# An antibody Fv against the helix and loop surface of a response regulator

The binder covered two helical stretches of the target and the loop leading into the second, a surface where acidic side chains lie among hydrophobic ones. The target came from a Desulfomonile tiedjei response regulator with CheY-like receiver, AAA-type ATPase and DNA-binding domains.

Target sequence: MSVILHVEDEHSVRLLYKEVFEELGYKVIQAVDAEEALKFLRGNRPDIIVLDLKMPGMGGKRFLDKFHKMNTKIPVVISTAYPYFQGDPTALKADAYVVKSGDMTELLDSIRNLLGKPD

Starting antibody Fv: VH: EVQLVESGGGLVQPGGSLRLSCVASGLTVSDYDMSWVRQAPGKGLEWVSAIRGSDGRTYYSDSVKGRFTISRDSSMNTLYLQMDSLRVEDTAVYFCARLAPISYLGGSVNMYTPDYWGQGTLVTVSS VL: QSVVTQPPSVSAAPGQKVTISCSGGSFNIAVRAISWYQQLPGTAPKLLIYDDNKRPSGIPDRFSGSKSGTSATLDITGLQTGDEADYYCGTYRPARNETVFGGGTKLTVL

Folding the sequences together gives this model.
């Protein structure tokens, strides 16, 4: 059973995404911001991180910088409302970039591919 | 004006096969997510299958998975449902429908709803 | 096998108002778009309401939808004998591209 760390500040988005991931058989751990996500990562190792790039406080970009310094091999999928953060050098450190306004199938396909799971 | 017209229903014995067709006008079938929904006599609506417009990925309810195949033919502007290994509980009126996208939760997700429906075609599975 | 629940029937006199509920219980409809469908006897379903409270072109404003918490409602005012039909709420499961329907509510206009 693969574990997703989902980093998302909006409550309604966290609720819907958790239900969708659980329907597909994932275990989901959620963090409301980058600080909470980094605290989780100090003692735990998820199989994949789904990260919102725009969050209050530390923000998704600073999360990626700190996570990259941890030198782990956990894949990261950026899931964001903003289609052009891909030009940001920090965002280039993620393994996939998905715009939230699309079909969730793109996000779910990226997760499956990065985890090496069949359709 | 959008129209969806189903055909291919009829009487068939258990274990038999039928292919349903849904001919579209006023829309291009391959531009949209499309769905089959059925209704057993005196019962409610039950989702059967969907096909994603962008890449043709298919989805099935557990009750029909492995027995039914949804497909489309862009040249005929037609949606199909191939029904194999039919059972008595598959007896229903079968509707095709277009799935309209709804941007939801500030655009964080698309939700889909059937906005145009065909008139339905009756499938009766009986010995 | 419906994850959303509707009353099986409601009735009211012509000119009156009726309310039809749709409840998800543990299925979280608070974060999902709710639609409503009218099915007149012997006909296909027709979309009445989408995105919780929006009407497609051609649907009169005496049909209205709302959602609060884990419950959604369809209100029909100024009831007419032609409103006698089955009404379904519906929503969507993104993981399977699945349309979810309630069990339906039979409206009788007496």
């Amino acid at each position: 059973m693969s574990v997703i760390l989902h980093v998302e500040d909006e409550h309604s988005v966290r609720l819907l995404y958790k239900e969708v991931f659980e329907e597909l058989g994932y275990k989901v751990i959620q963090a409301v911001d980058a600080e909470e996500a980094l605290k989780f990562l100090r003692g735990n190792r998820p199989d994949i991180i789904v990260l919102d790039l725009k969050m209050p406080g530390m923000g998704g970009k600073r999360f990626l910088d700190k996570f990259h310094k941890m030198n782990t091999k956990i894949p990261v999928v950026i899931s964001t409302a903003y289609p052009y953060f891909q030009g940001d050098p920090t965002a280039l450190k993620a393994d996939a970039y998905v715009v939230k306004s699309g079909d969730m199938t793109e996000l779910l396909d990226s997760i499956r591919n990065l985890l090496g799971k069949p359709d | 004006e959008v129209q969806l017209v189903e055909s291919g229903g009829g009487l068939v014995q258990p274990g038999g096969s039928l292919r349903l067709s849904c001919v579209a006008s006023g829309l291009t079938v391959s531009d949209y997510d499309m769905s089959w929904v059925r209704q057993a006599p005196g019962k409610g609506l039950e989702w059967v299958s969907a096909i994603r417009g962008s890449d043709g990925r298919t989805y099935y309810s557990d009750s029909v998975k492995g027995r039914f195949t949804i497909s489309r033919d862009s040249s005929m502007n037609t949606l199909y449902l191939q029904m194999d290994s039919l059972r008595v509980e598959d007896t229903a009126v079968y509707f095709c429908a277009r799935l309209a996208p709804i941007s939801y939760l500030g655009g964080s997700v698309n939700m889909y709803t059937p906005d145009y429906w065909g008139q339905g075609t009756l499938v009766t599975v009986s010995s | 096998q419906s994850v959303v629940t509707q009353p099986p029937s409601v009735s009211a006199a012509p000119g009156q108002k009726v309310t039809i509920s749709c409840s998800g219980g543990s299925f979280n409809i608070a974060v999902r778009a709710i639609s409503w469908y009218q099915q007149l006897p012997g006909t296909a379903p027709k979309l009445l309401i989408y995105d919780d409270n929006k009407r497609p072109s051609g649907i009169p404003d005496r049909f209205s939808g709302s959602k609060s918490g884990t419950s959604a409602t369809l209100d029909i005012t100024g009831l007419q004998t032609g409103d006698e039909a089955d009404y379904y709420c519906g929503t969507y499961r993104p993981a399977r591209n699945e349309t979810v329907f309630g069990g339906g509510t039979k409206l009788t206009v007496l």

All structures and outcomes were computed rather than measured, and may be mistaken. Numbering is sequential along each chain. Binder residues are marked heavy or light, and unmarked residues are the target's. Each round was built on, and compared with, the best design so far.

## The heavy-chain loops and the hydrophobic patch

Round 1 changed heavy arginine 52 to serine and heavy serine 108 to methionine, and was predicted to diminish binding greatly. Heavy Arg52 had made a salt bridge with target Asp103 and a hydrogen bond to Thr105, and heavy Ser108 a backbone hydrogen bond to Tyr17. The variant could not be placed reliably, so the loss of those bonds is only a possible cause.

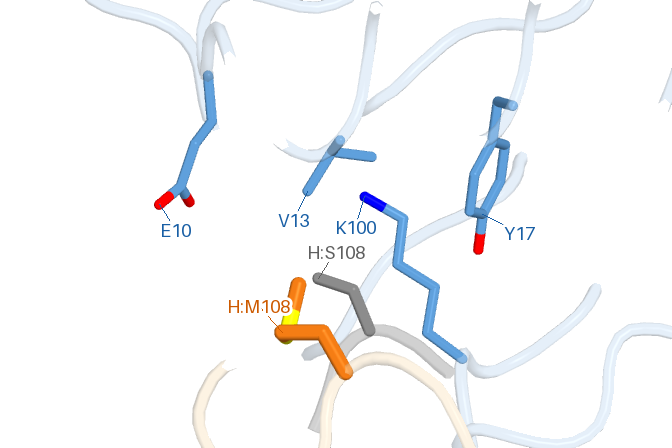
Heavy serine 108 to methionine near Val13 and Tyr17, with the old side chain gray, the new one orange and target residues blue. Throughout, dashed lines are the polar contacts of just the one model drawn; the discussion ignores those that don't recur across predictions.

In round 2, heavy serine 103 to proline, heavy glycine 107 to leucine and heavy valine 109 to isoleucine were together computed to be favorable. Heavy Pro103 made no lasting contact, heavy Leu107 grazed Ser12 and Val13, and heavy Ile109 traded packing on Leu16 for glancing contacts around Val13, Tyr17 and the Lys100 loop. Heavy Tyr59 gained a hydrogen bond to Asp103. Proline may have stiffened CDR-H3, but the contacts offered no clear explanation. All three edits were carried forward.

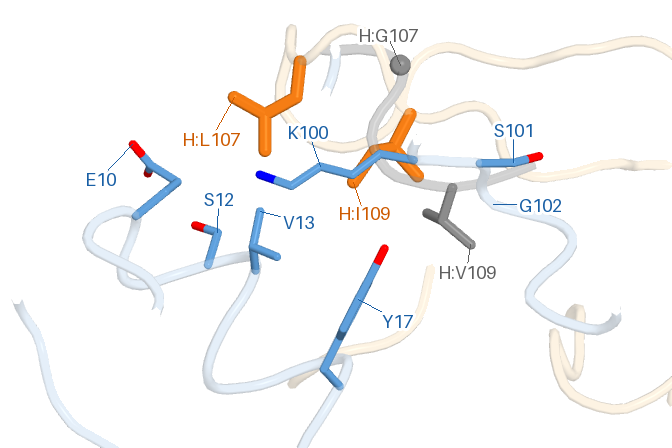
Heavy valine 109 to isoleucine and heavy glycine 107 to leucine, with target Ser12, Val13 and Lys100.

Heavy isoleucine 109 to histidine and light alanine 95 to methionine made round 3 far inferior by the score. Light Ala95 had rested against Leu24, while heavy Ile109 had only brushed the target. No dependable pose emerged to show whether polarity or bulk was at fault.

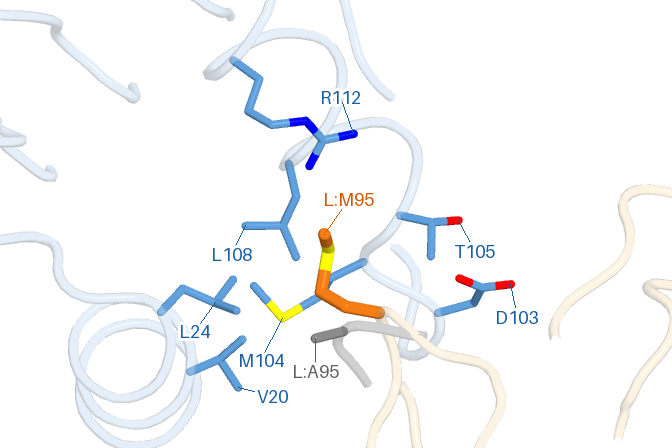
Light alanine 95 to methionine, laid onto the earlier pose, near target Val20, Leu24 and Leu108.

## The acidic side chains

Round 4 paired light arginine 32 to glutamate with light tyrosine 92 to arginine, and was expected to reduce affinity. Light Arg32 had formed salt bridges with Glu19 and Glu23, whereas glutamate put a negative charge beside Glu19, probably repelling it. Light Arg92 also lost the tyrosine's packing on Gly102.

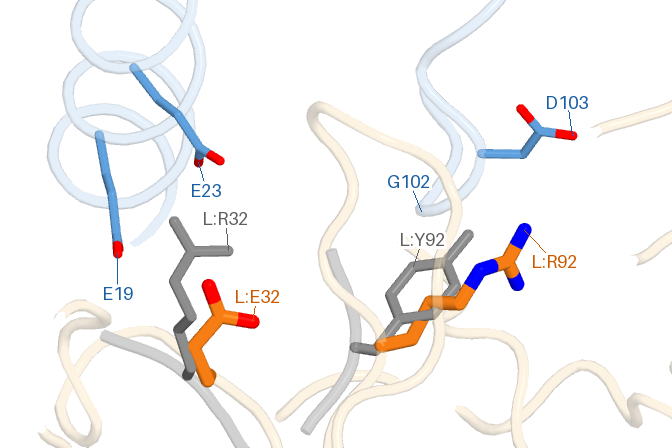
Light arginine 32 to glutamate and light tyrosine 92 to arginine, with target Glu19, Glu23 and Gly102.

Round 5, heavy arginine 52 to lysine with light arginine 93 to tyrosine, was computed to be strongly unfavorable. Heavy Arg52 had bridged Asp103 and Glu106, and light Arg93 had paired with Glu23. Lysine keeps the charge but lacks arginine's broad hydrogen-bonding head, and tyrosine is neutral. Either could have mattered, though the pose was too uncertain to tell.

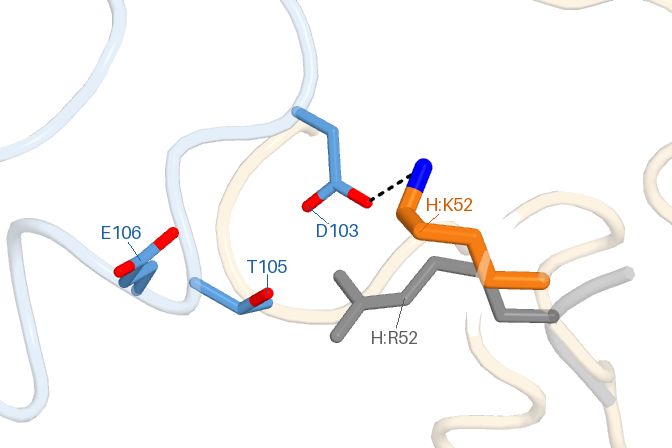
Heavy arginine 52 to lysine beside target Asp103, Thr105 and Glu106.

Light arginine 96 to aspartate and light asparagine 97 to glutamate, in round 6, were predicted to diminish binding sharply. The original residues had skimmed Thr105 and leaned on Asp103, respectively. Added negative charge plausibly clashed with this acidic region, but no trustworthy pose confirmed it.

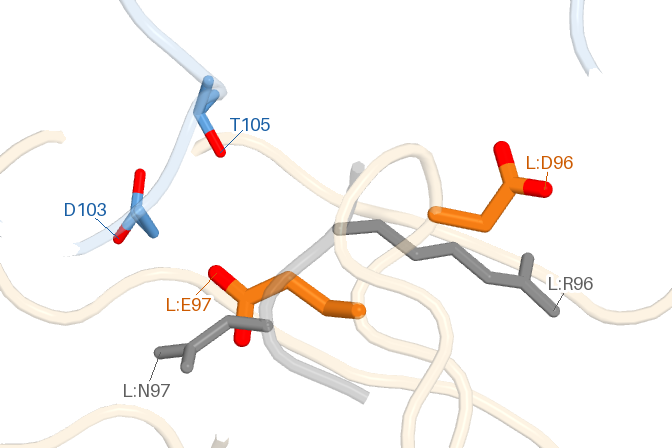
Light arginine 96 to aspartate and light asparagine 97 to glutamate, with target Asp103 and Thr105.

Round 7 changed light asparagine 28 to lysine and light arginine 32 to tyrosine, and was expected to enhance affinity. Light Lys28 kept the packing on Glu19 and added a salt bridge to it, while light Tyr32 gave up the arginine's salt bridges to lie against Leu16. The pair may have covered hydrophobic surface while still offering Glu19 a positive partner. The pose also shifted, bringing heavy Ile109 onto Met104 and heavy Asn110 onto Gly102. Both edits were kept.

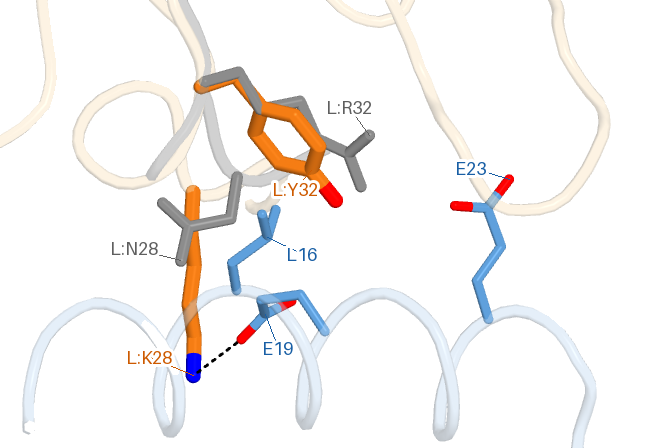
Light arginine 32 to tyrosine and light asparagine 28 to lysine, with target Leu16, Glu19 and Glu23.

## The Lys100 loop and the first helix

In round 8, heavy serine 108 to leucine and light tyrosine 92 to histidine were predicted to boost binding. Light His92 settled against Gly102, where the tyrosine no longer held a steady contact, and heavy Leu108 lightly touched Ala81 and Lys100. Heavy Arg52 regained a salt bridge to Glu106 that had been lost in round 7. Better seating on the loop may explain the gain, and both edits were carried forward.

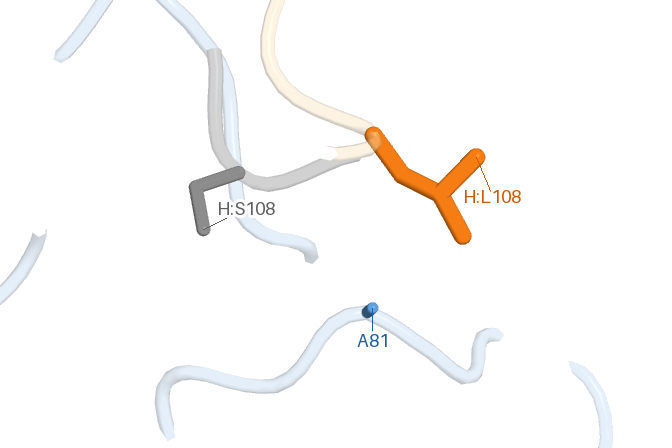
Heavy serine 108 to leucine near target Ala81, with the old binder laid onto the new pose.

Round 9, heavy isoleucine 109 to leucine plus light valine 31 to glutamate, was inferior by the score. Heavy Leu109 held Ser101 but no longer packed against Lys100. Light Glu31 lay on Leu15 and Glu19 as valine had, so the cost may have come from placing an acid against a hydrophobic residue and another acid.

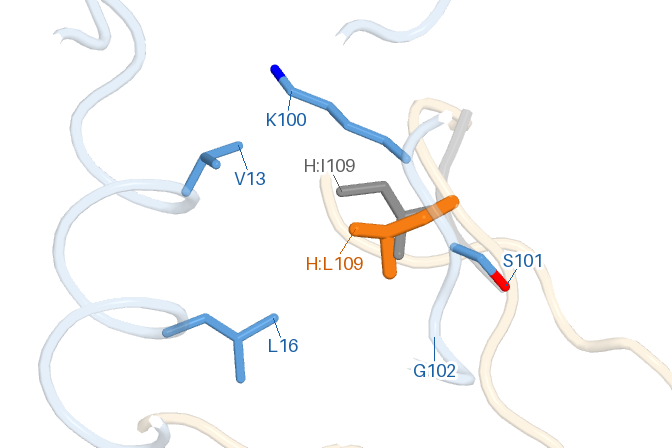
Heavy isoleucine 109 to leucine, with target Lys100, Ser101 and Gly102.

Heavy leucine 107 to glycine and light alanine 95 to proline were computed to be highly unfavorable in round 10. Glycine removed the leucine's packing on Glu10 and may have loosened CDR-H3. Light Pro95 sat more firmly on Val20 and Leu24 than alanine had, but that closer contact did not rescue the pair.

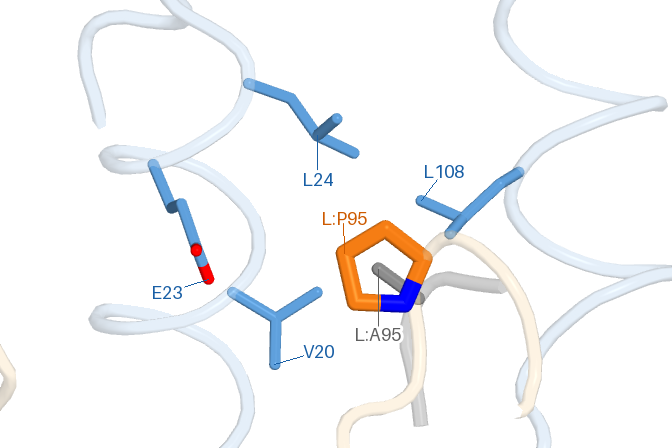
Light alanine 95 to proline near target Val20, Glu23 and Leu24.

Round 11 combined heavy isoleucine 109 to leucine, heavy tyrosine 112 to phenylalanine and light tyrosine 32 to aspartate, and was expected to reduce affinity greatly. Both heavy positions kept their contacts. Light Asp32 lost the tyrosine's packing on Leu16 and Glu19 and its hydrogen bond to Glu23, making it the likeliest cause.

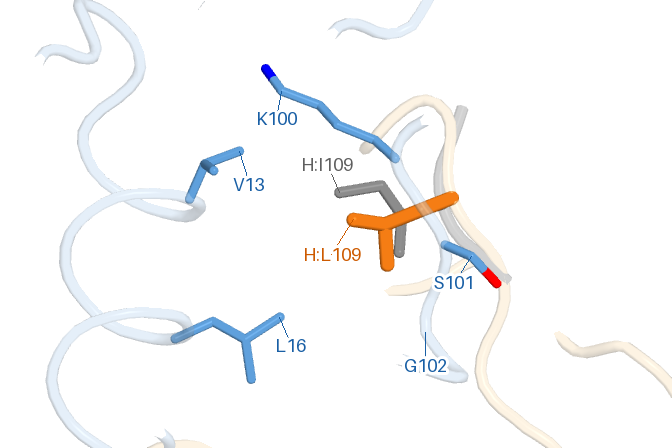
Heavy isoleucine 109 to leucine among target Val13, Leu16, Lys100 and Ser101.

## Around Asp103 and Met104

Round 12 changed heavy arginine 52 to isoleucine, heavy arginine 57 to lysine and light proline 94 to valine, and was far inferior by the score. Heavy Ile52 lost the salt bridges to Asp103 and Glu106, whereas heavy Lys57 preserved the one to Asp109. Light Val94 still touched Val20 and Met104 but lacked the backbone hydrogen bond to Met104. The missing polar contacts probably contributed.

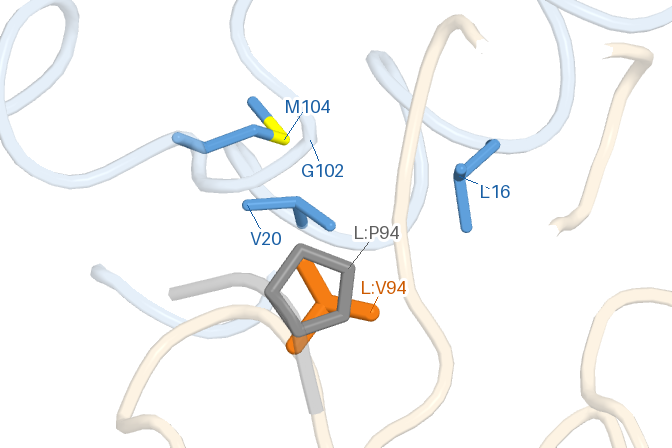
Light proline 94 to valine, with target Val20 and Met104.

In round 13, light proline 94 to valine and light asparagine 97 to phenylalanine were predicted to diminish binding severely. The backbone bond to Met104 disappeared again, this time along with packing on Val20, suggesting that proline held CDR-L3 in a suitable shape. Light Phe97 rested on Asp103 but could not replace the asparagine's hydrogen bond.

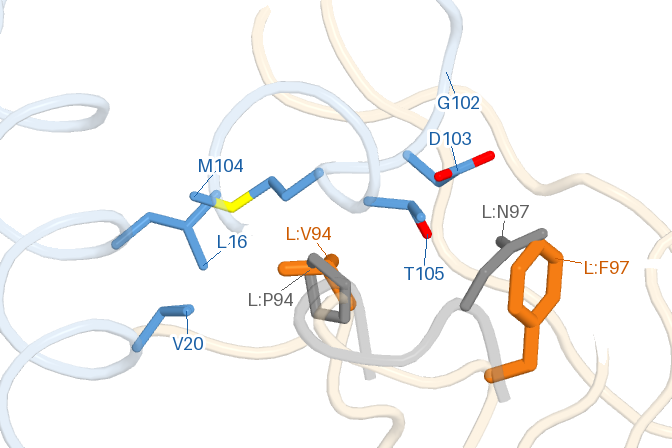
Light proline 94 to valine and light asparagine 97 to phenylalanine, with target Val20, Asp103 and Met104.

Heavy asparagine 110 to serine, light valine 31 to serine and light asparagine 97 to tyrosine were computed to be very unfavorable in round 14. The original residues had supplied, in order, a backbone hydrogen bond with Gly102, packing on Leu15 and Glu19, and a hydrogen bond to Asp103. Without a reliable pose, the cause stayed unresolved.

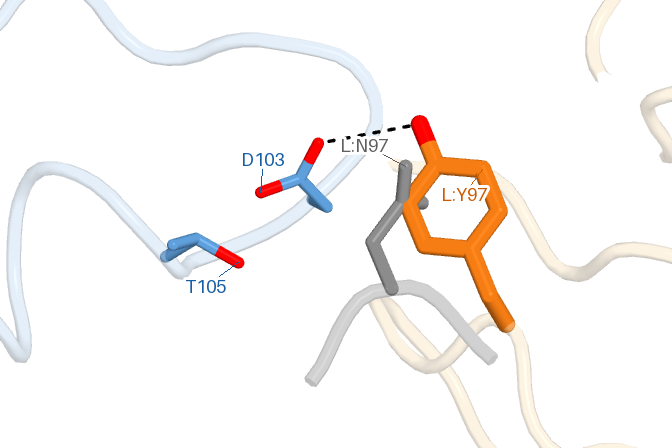
Light asparagine 97 to tyrosine beside target Asp103 and Thr105.

## The CDR-H2 and light-chain contacts

Round 15 tried heavy arginine 52 to tryptophan with light tyrosine 32 to glutamate, and was expected to reduce affinity steeply. Heavy Trp52 packed against Asp103 and hydrogen-bonded to it, but a neutral ring cannot form salt bridges. Light Glu32 lost the tyrosine's hold on the helix, consistent with the other acids tried there.

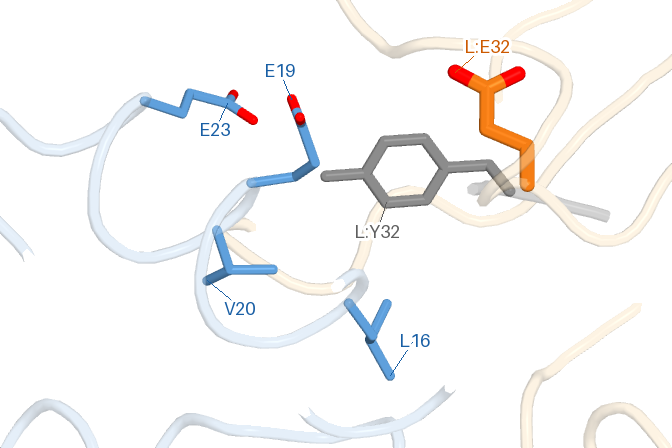
Light tyrosine 32 to glutamate, with target Leu16, Glu19 and Glu23.

With heavy arginine 52 to asparagine and light asparagine 97 to tyrosine, round 16 was far inferior by the score. Both original residues had bonded to Asp103, so that acid may have been left short of partners, although the variant's placement was uncertain.

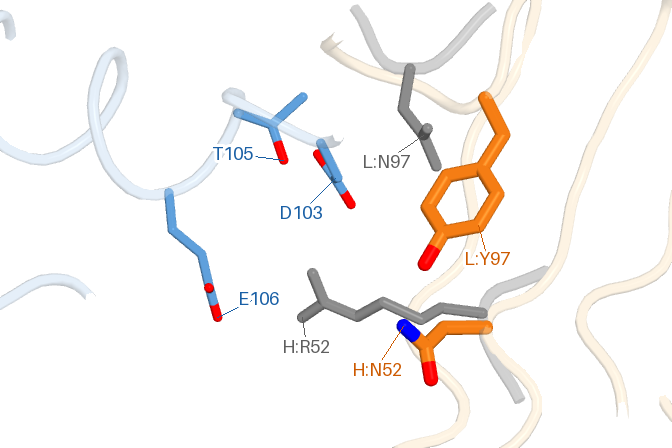
Heavy arginine 52 to asparagine and light asparagine 97 to tyrosine, laid onto the earlier pose, near target Asp103 and Glu106.

Round 17 changed heavy tyrosine 59 to glutamine, heavy leucine 107 to tryptophan and light valine 31 to asparagine, and was predicted to diminish binding greatly. Heavy Gln59 kept Thr105 but lost Asp103, heavy Trp107 left Glu10, and light Asn31 kept Leu15 but lost Glu19. Every site gave up something, so no single edit could be blamed.

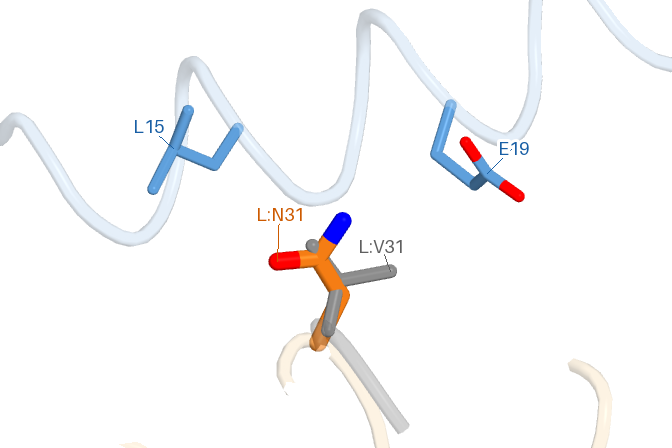
Light valine 31 to asparagine beside target Leu15 and Glu19.

## The whole interface

The best design overall came from round 8 and carried the edits of rounds 2, 7 and 8. It was far superior to the start by the score, and its interface was predicted with confidence.

Final sequence: VH: EVQLVESGGGLVQPGGSLRLSCVASGLTVSDYDMSWVRQAPGKGLEWVSAIRGSDGRTYYSDSVKGRFTISRDSSMNTLYLQMDSLRVEDTAVYFCARLAPIPYLGLLINMYTPDYWGQGTLVTVSS VL: QSVVTQPPSVSAAPGQKVTISCSGGSFKIAVYAISWYQQLPGTAPKLLIYDDNKRPSGIPDRFSGSKSGTSATLDITGLQTGDEADYYCGTHRPARNETVFGGGTKLTVL

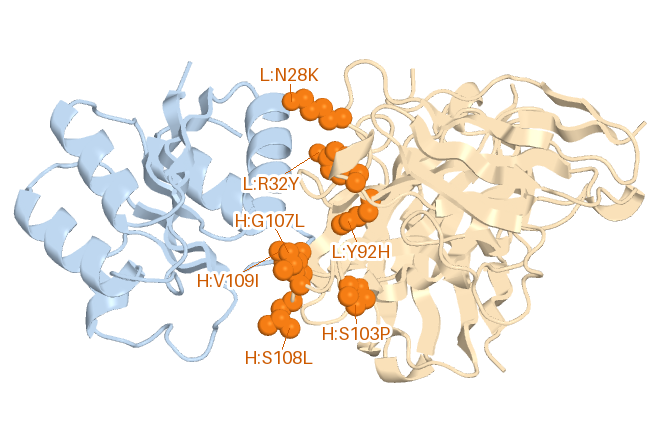
The final complex, with the target pale blue, the binder pale orange and side chains that differ from the start as orange spheres.

Because edits always came in groups, preferences at single positions remain inferences. Around the target's loop and second helix, the predictions favored positive charge and hydrogen-bond donors: heavy Arg52 for Asp103 and Glu106, heavy Arg57 for Asp109, and heavy Tyr59 and light Asn97 for Asp103. Light Pro94 and heavy Asn110 supplied backbone bonds to Met104 and Gly102, with light His92 and heavy Ile109 packed alongside.

On the first helix, they favored light Tyr32 and the nonpolar light Val31 over Leu16 and Leu15, flanked by the basic light Lys28 and light Arg93 at Glu19 and Glu23. Heavy Tyr104 and heavy Met111 also covered Leu16, and the aliphatic heavy Leu107 rested on nearby Glu10.

The predictions disfavored designs that put acids at light 31, 32, 96 or 97, aromatic rings at light 97 or valine at light 94, and every design that replaced heavy Arg52, even with lysine.